Residue replacements in a minibinder against a bacterial pyrophosphokinase

The target is 2-amino-4-hydroxy-6-hydroxymethyldihydropteridine pyrophosphokinase from a Planctomycetota bacterium.

Target sequence: MKIAYIALGSNVGDRGLILRRAIDLLRRRDGIVLRRVSALLETTPVGGPAHQRNYLNGAVEVETTLAPAELLSAMMEIEATLGRDRQAEQRWGPRTCDLDLLLMDDVIMETAELTLPHPRLHLRRFVLEPLAMIAPQAQHPVRFQTVAEILAELKD

Starting minibinder sequence: SGEVEVEIKRMPRRRLIRIRAKIGNEEQEVEIPMRKPLSKKHKRAMRKLGKRLVRAMRRYRKAKASPKARRELLRVLRKMAKVLRKAAR

Co-folded model of the target and the binder:
Amino acid sequence: MKIAYIALGSNVGDRGLILRRAIDLLRRRDGIVLRRVSALLETTPVGGPAHQRNYLNGAVEVETTLAPAELLSAMMEIEATLGRDRQAEQRWGPRTCDLDLLLMDDVIMETAELTLPHPRLHLRRFVLEPLAMIAPQAQHPVRFQTVAEILAELKD
Amino acid sequence: SGEVEVEIKRMPRRRLIRIRAKIGNEEQEVEIPMRKPLSKKHKRAMRKLGKRLVRAMRRYRKAKASPKARRELLRVLRKMAKVLRKAAR
Repeated sequence: MKIAYIALGSNVGDRGLILRRAIDLLRRRDGIVLRRVSALLETTPVGGPAHQRNYLNGAVEVETTLAPAELLSAMMEIEATLGRDRQAEQRWGPRTCDLDLLLMDDVIMETAELTLPHPRLHLRRFVLEPLAMIAPQAQHPVRFQTVAEILAELKD
Repeated sequence: SGEVEVEIKRMPRRRLIRIRAKIGNEEQEVEIPMRKPLSKKHKRAMRKLGKRLVRAMRRYRKAKASPKARRELLRVLRKMAKVLRKAAR
């Protein structure tokens, strides 16, 4: 089994409920065992349209037997489910939850669908802070640094 | 189809670091002694090579596993192993 870290974010609807549902769907997914869940942090949006609501951001640690592509596919299914559930009358509603695969043990991977470690993990305080709550000693295999070390180097 | 996966696993209880690469249909592995923690200089060298590794992996995929892109990828991996072996002395 491998340890994977997943970032969660939502800035539409009942953000807290949406993220708790995402975590519950991950927990119930075959091949996934939920280990740790961070506190949720409110953050200002980075980029995108003006007048966006603030995000709630969090991170989870899972154990999984799924291959990286399979885990990504499961995450995409969860995002689709939550988008559809939030806007039951619209089949094309916007995403209500963003799930990003951050790390999967020491795997370094580059495919058309997936880059591991997440290519911007080391630049994003809203990812690193919740991740450091649950896995400050997790290693970034490309940077040869822990999550805590990367967070400590990050400029505001 | 140009897919590549690399694992660089630190195993402190076994006092070694393992580089495992799956490049298309081939898998290669090397284990290097890790008798002491990496110095700041060796960590910086490995971090620079890590960035090059990611670039080489991306080029390998985009070049549809061309022999030239494969050679560049393997060259970066060998350089990483060399730095780790030097650090182990």

All structures and binding outcomes here come from computation, not from measurement.

Round 1 makes the binder replacements E7D and R61N. Glu7, on the first strand, forms a salt bridge with target Lys2 and touches Val107; Arg61, on the first helix, bridges to target Glu110 and rests against Thr111 and Ala112. The predicted verdict on the pair is reduced binding. Both shorter side chains lose their salt bridges, and Asp7 stays near the like charge of target Asp106. Either replacement could be responsible, and the starting design remains the parent sequence.

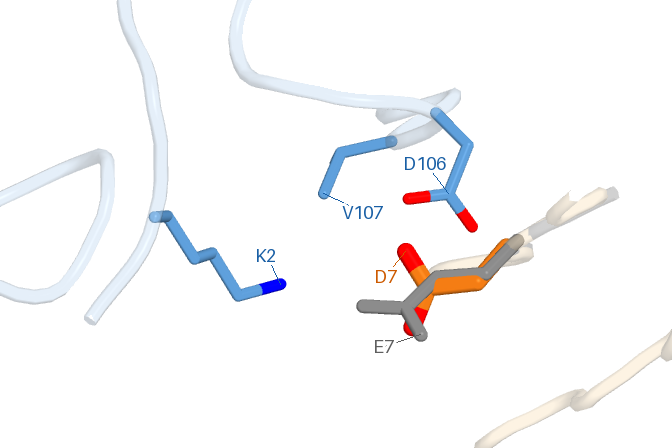
E7D beside target Lys2, Asp106 and Val107, with the old side chain gray, the new one orange and target residues blue. Only one of the repeated predictions is pictured each time, with dashes for its possible hydrogen bonds; the discussion ignores those that don't recur across predictions.

Round 2 combines E7R with R10E. Binder Glu7 pairs with target Lys2 but lies near Asp106, while binder Arg10 hydrogen-bonds to target Gln139 and contacts Phe144. Taken together, these replacements tend to improve predicted binding. Arg7 forms a salt bridge with target Asp106 despite the nearby Lys2, and Glu10 only grazes target Gln139. Turning repulsion from Asp106 into attraction plausibly explains the gain, although neither replacement is tested alone. Both are carried forward.

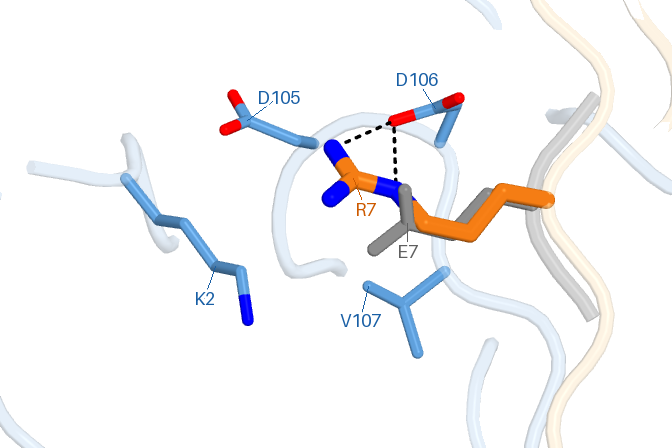
E7R beside target Lys2, Asp105, Asp106 and Val107.

Round 3 introduces I8L and M11S on the first strand. Ile8 lies against target Ile108 and Phe144, whereas Met11 has no stable contact with the target. The double change seems to hurt predicted binding severely and is discarded. Leu8 keeps both partners and gains backbone hydrogen bonding to target Asp106, and Ser11 remains uninvolved, so the contacts do not explain the loss.

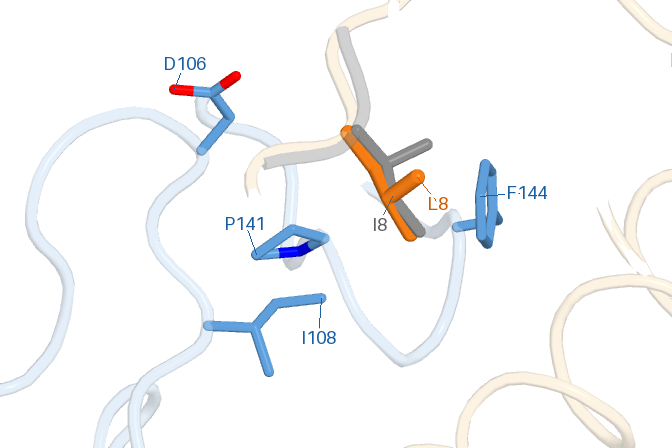
I8L with target Asp106, Ile108, Pro141 and Phe144.

Round 4 tests L38M in a binder loop, where Leu38 touches target Phe144. The computed verdict is neutral, and the parent sequence is retained. Met38 meets the same ring, although binder Val54 loses contact with target Val142. One flexible nonpolar side chain can apparently stand in for another here.

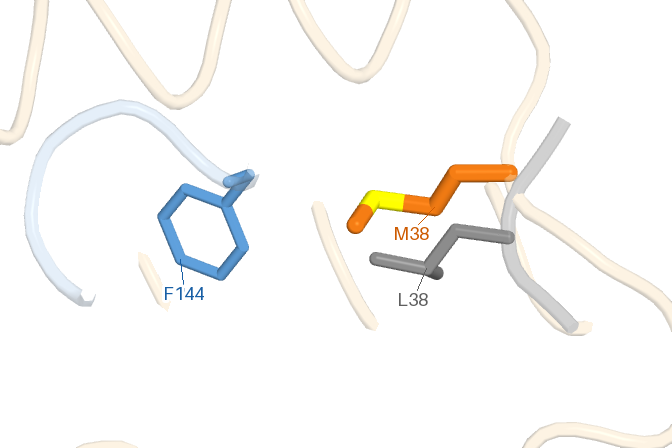
L38M next to target Phe144.

Round 5 applies R7F to the arginine that bridges to target Asp106 and leans on Val107. On the modelled target, R7F is a probable impairment. Phe7 still touches both residues and removes the like charge near target Lys2, but it cannot form a salt bridge. That bridge presumably outweighs the repulsion, and Arg7 stays.

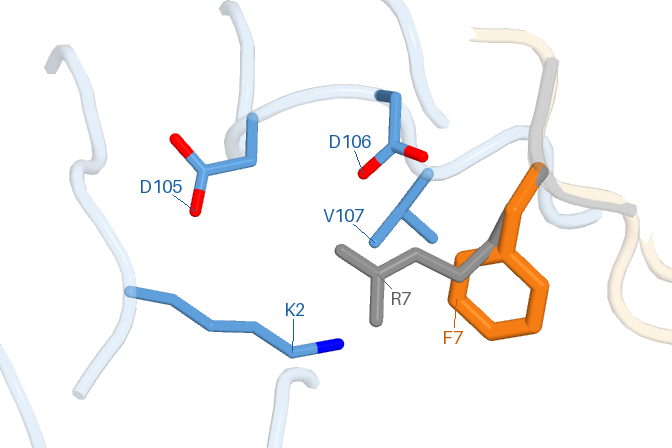
R7F among target Lys2, Asp105, Asp106 and Val107.

Round 6 makes R47W on the first helix. Arg47 hydrogen-bonds to target Gln145 and sits against the similarly charged target Arg143. With R47W in place, the binder is predicted to outbind the parent sequence. Trp47 settles against target His122, Val142 and Arg143, while binder Ile8 and Lys43 gain hydrogen bonds to the target backbone at Asp106 and Phe144, respectively. The broad, uncharged ring probably relieves repulsion and covers this patch more fully. R47W is carried forward.

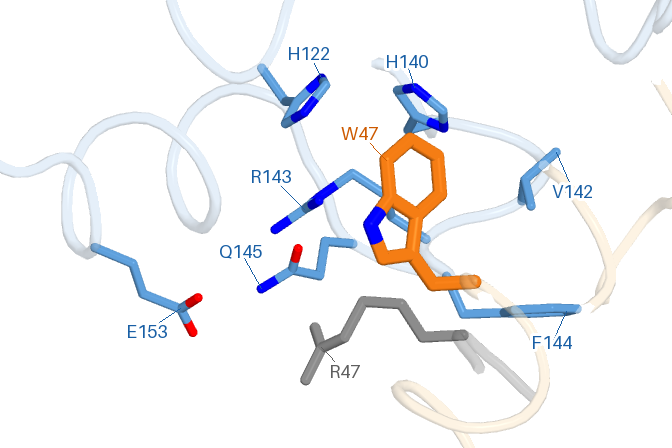
R47W with target residues including His122, Val142, Arg143 and Gln145.

Round 7 pairs V6I with L38N. Binder Val6 meets target Ile108 through backbone hydrogen bonding and packing, and binder Leu38 touches target Phe144. The predicted verdict is greatly reduced binding, and neither replacement is kept. Ile6 preserves the valine's contacts, but Asn38 hardly reaches Phe144. A polar amide probably suits that ring poorly, though a cost from V6I cannot be excluded.

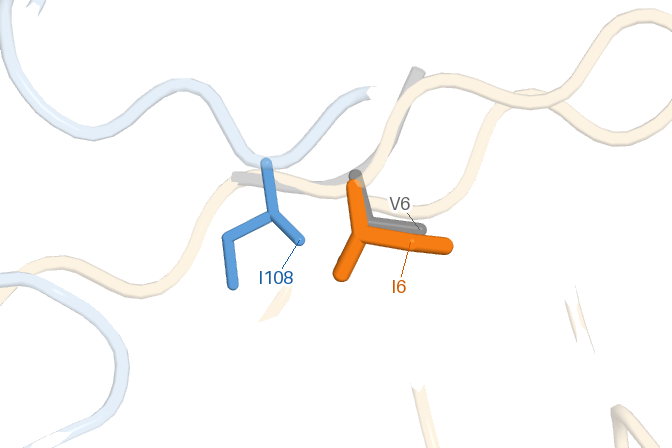
V6I next to target Ile108.

Round 8 places G50S on the first helix, where Gly50 only brushes target Val142. This replacement tends to worsen predicted binding and is dropped. Ser50 makes fuller contact with Val142, so added contact is not automatically useful. The space may be too tight for a side chain, or too nonpolar for a hydroxyl.

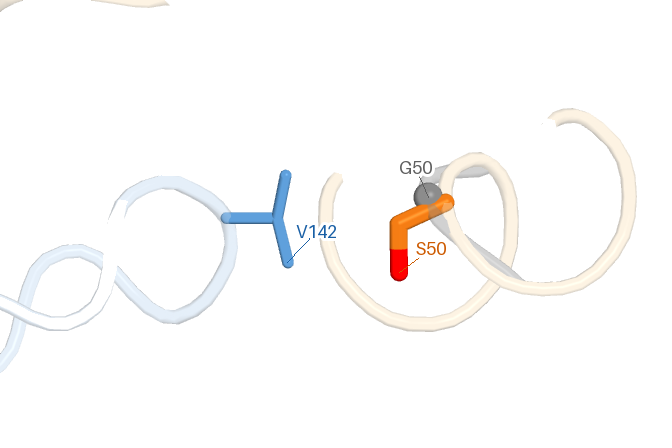
G50S next to target Val142.

Round 9 tests R58G on the same helix, where Arg58 forms a salt bridge with target Glu110. The change seems to do little to predicted binding, and the parent sequence stands. Gly58 scarcely contacts Glu110, and binder Met57 also loses touch with it. This bridge appears dispensable, perhaps because binder Arg61 still pairs with the same glutamate.

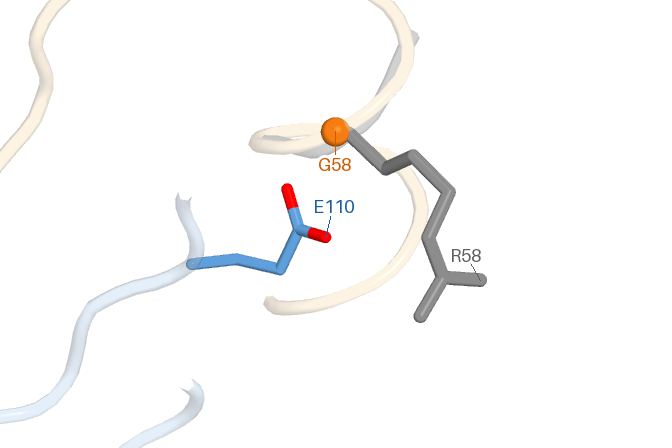
R58G next to target Glu110.

Round 10 combines L38Y and R61L. Binder Leu38 rests on target Phe144, and binder Arg61 bridges to target Glu110 while touching Thr111 and Ala112. The computed verdict is a large loss, and both are rejected. Tyr38 still meets Phe144, and Leu61 lies against Glu110 and Thr111 without a complementary charge. The missing bridge is a likely cause, but the bulkier tyrosine may contribute.

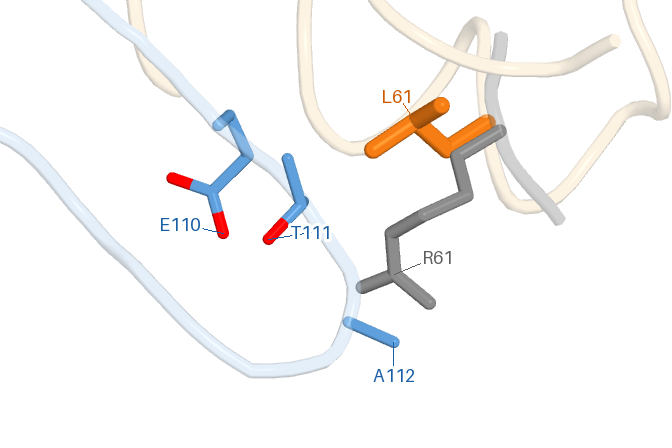
R61L with target Glu110, Thr111 and Ala112.

Round 11 makes L53I on the first helix, where Leu53 contacts target Ile108. On the modelled target, L53I is a probable severe impairment, so leucine stays. Ile53 holds no lasting target contact, and binder Val54 and Met57 both lose target Glu110. Branching next to the backbone may shorten the side chain's reach and disturb how the helix sits.

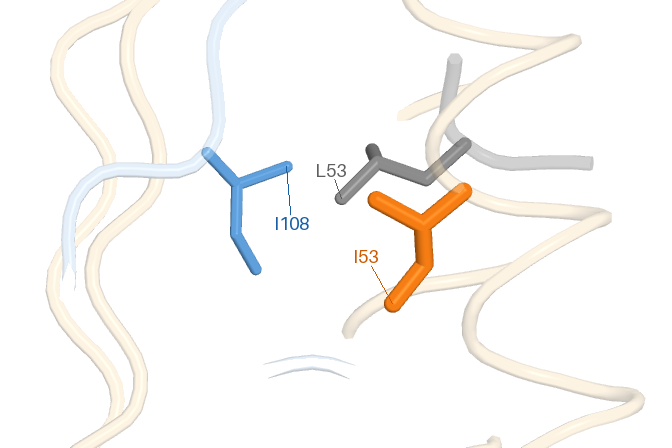
L53I next to target Ile108.

Round 12 introduces V4D and M57H. Val4, on the first strand, skims target Ile108, Met109 and Glu110, while Met57, on the first helix, presses against the same stretch. With both in place, the binder is predicted to fall far short of the parent sequence, and neither is kept. No reliable bound arrangement emerges, so the new contacts are unknown. Greater polarity beside this partly nonpolar stretch may be at fault, at either position.

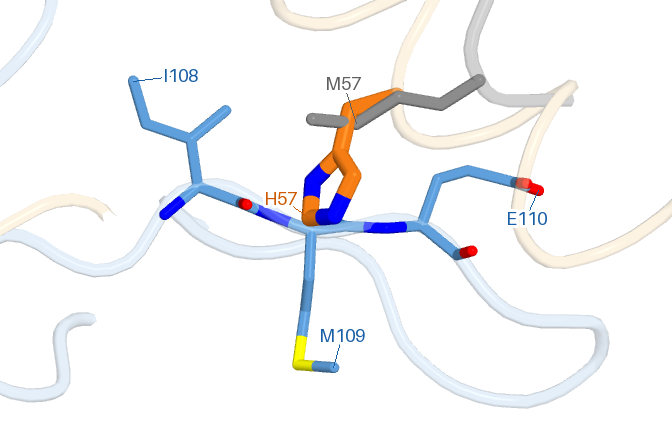
M57H, with the variant laid onto the earlier design's pose, beside target Ile108, Met109 and Glu110.

Round 13 pairs R7K with W47Y. In the current parent sequence, Arg7 bridges to target Asp105 as well as Asp106, and Trp47 covers target His122, Val142 and Arg143. The predicted verdict is sharply reduced binding, and both are discarded. Lys7 touches target Asp106 and Val107 without a salt bridge, while Tyr47 trades packing against His122 for a hydrogen bond. Arginine's forked tip, tryptophan's larger ring or both may matter beyond mere charge or aromaticity.

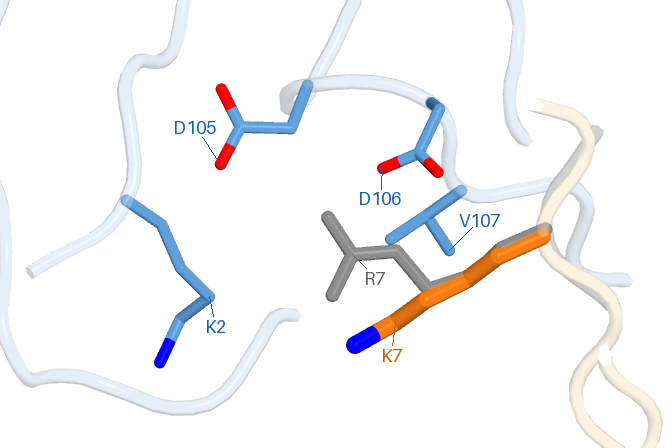
R7K beside target Lys2, Asp105, Asp106 and Val107.

Round 14 applies R61D to the arginine that pairs with target Glu110 and lies along Thr111 and Ala112. This replacement tends to weaken predicted binding and is not adopted. Asp61 makes only glancing contact with those residues, and binder Met57 loses target Glu110. Tested alone, it supports the inference from rounds 1 and 10 that this position benefits from a long, positive side chain.

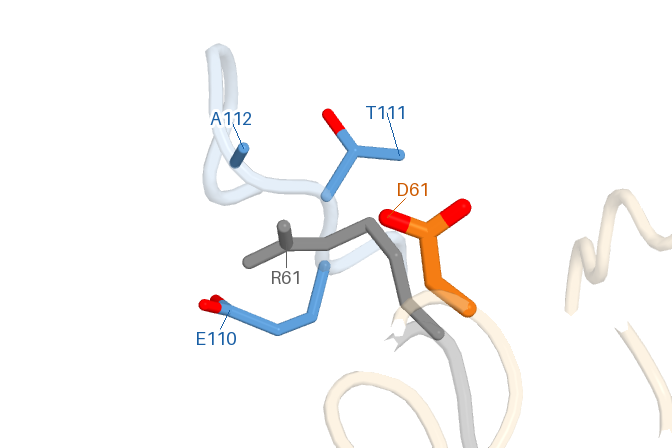
R61D with target Glu110, Thr111 and Ala112.

Round 15 tests E10W on the first strand, where Glu10 now touches target Phe144. The change seems to leave predicted binding about the same, so Glu10 remains. Trp10 contacts the same ring, which binder Leu84 also comes to touch. Extra nonpolar bulk at position 10 apparently offers no net benefit.

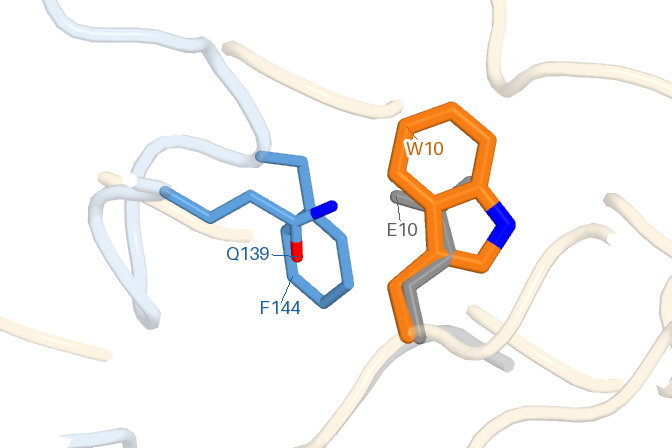
E10W with target Gln139 and Phe144.

Round 16 combines R7Q and R58Y. Binder Arg7 forms salt bridges with target Asp105 and Asp106, as binder Arg58 does with target Glu110. The computed verdict is a large loss, and neither is retained. Gln7 and Tyr58 keep the packing but lose the bridges, and binder Ile8 loses its backbone hydrogen bond to target Asp106. Since R58G is tolerated, position 7 is the likelier cause, though tyrosine could carry its own cost.

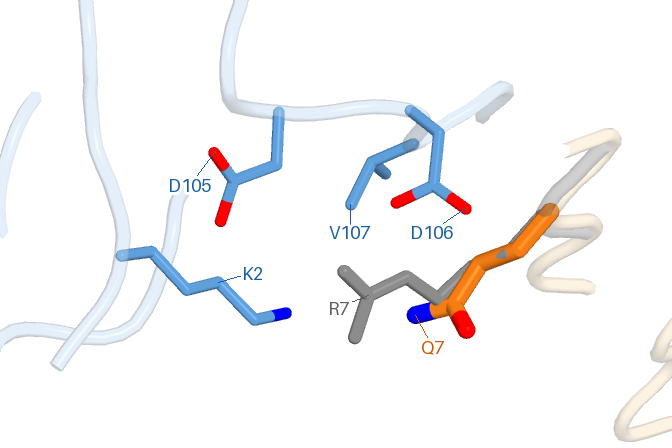
R7Q among target Lys2, Asp105, Asp106 and Val107.

Round 17 makes K43I and W47S on the first helix. Binder Lys43 touches target Phe144 and hydrogen-bonds to its backbone, while binder Trp47 spans target His122, Val142 and Arg143. On the modelled target, the pair is a probable major impairment and is rejected. Ile43 cannot make the side-chain hydrogen bond, and Ser47 retains only Arg143. Binder Leu38 also parts from target Phe144, and binder Ile8 loses its backbone bond to target Asp106. A looser hold on the Phe144 loop is the likely reason, with each replacement's share unresolved.

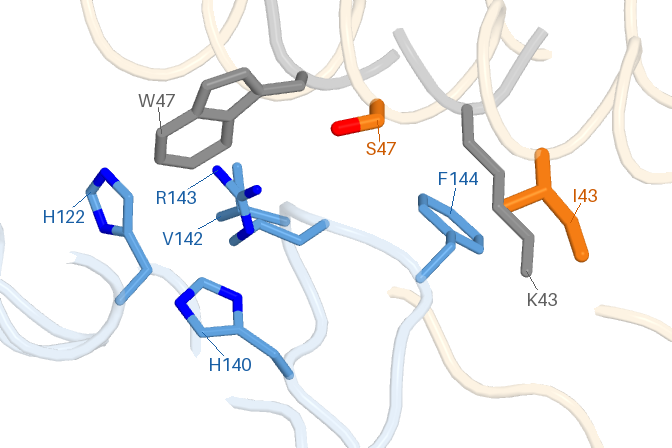
W47S and K43I with target His122, His140, Val142, Arg143 and Phe144.

The best design overall carries E7R, R10E and R47W. It is predicted to bind far better than the starting design, and its interface is modelled with confidence.

Final sequence: SGEVEVRIKEMPRRRLIRIRAKIGNEEQEVEIPMRKPLSKKHKRAMWKLGKRLVRAMRRYRKAKASPKARRELLRVLRKMAKVLRKAAR

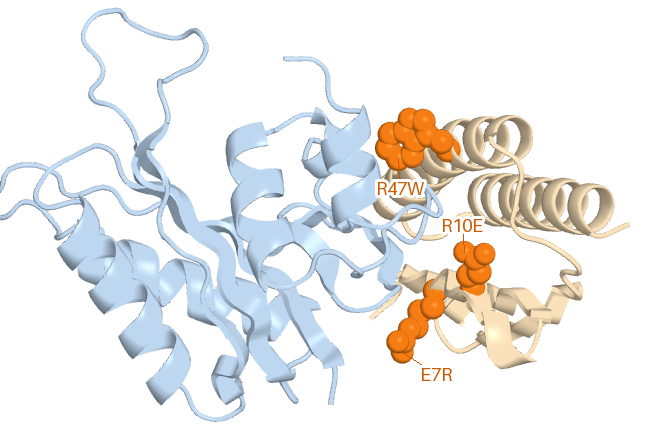
The whole final complex, with the target pale blue, the binder pale orange and side chains that differ from the start as orange spheres.

The predictions favor a binder whose first strand pairs, through the backbones of Val6 and Ile8, with target Ile108 and Asp106. They favor arginine at binder position 7, facing target Asp105 and Asp106, and at position 61, facing target Glu110. Tryptophan is preferred at binder position 47, across target His122, Val142 and Arg143. Nonpolar packing carries much of the remainder: binder Leu53 and Met57 meet target Ile108, while binder Ile8, Met46 and a leucine or methionine at 38 surround target Phe144, whose backbone accepts a hydrogen bond from binder Lys43. Binder positions 10 and 58 appear more tolerant.

The predictions disfavor giving up the salt bridges at binder positions 7 and 61, setting a positive residue at 47 against target Arg143, replacing Gly50 with serine, or exchanging Leu53 for isoleucine. Polar replacements at binder positions 4, 38, 47 and 57 are also suspect, although that evidence comes only from paired changes. Even chemically conservative replacements can carry a large predicted cost, which suggests that side-chain shape matters here alongside charge.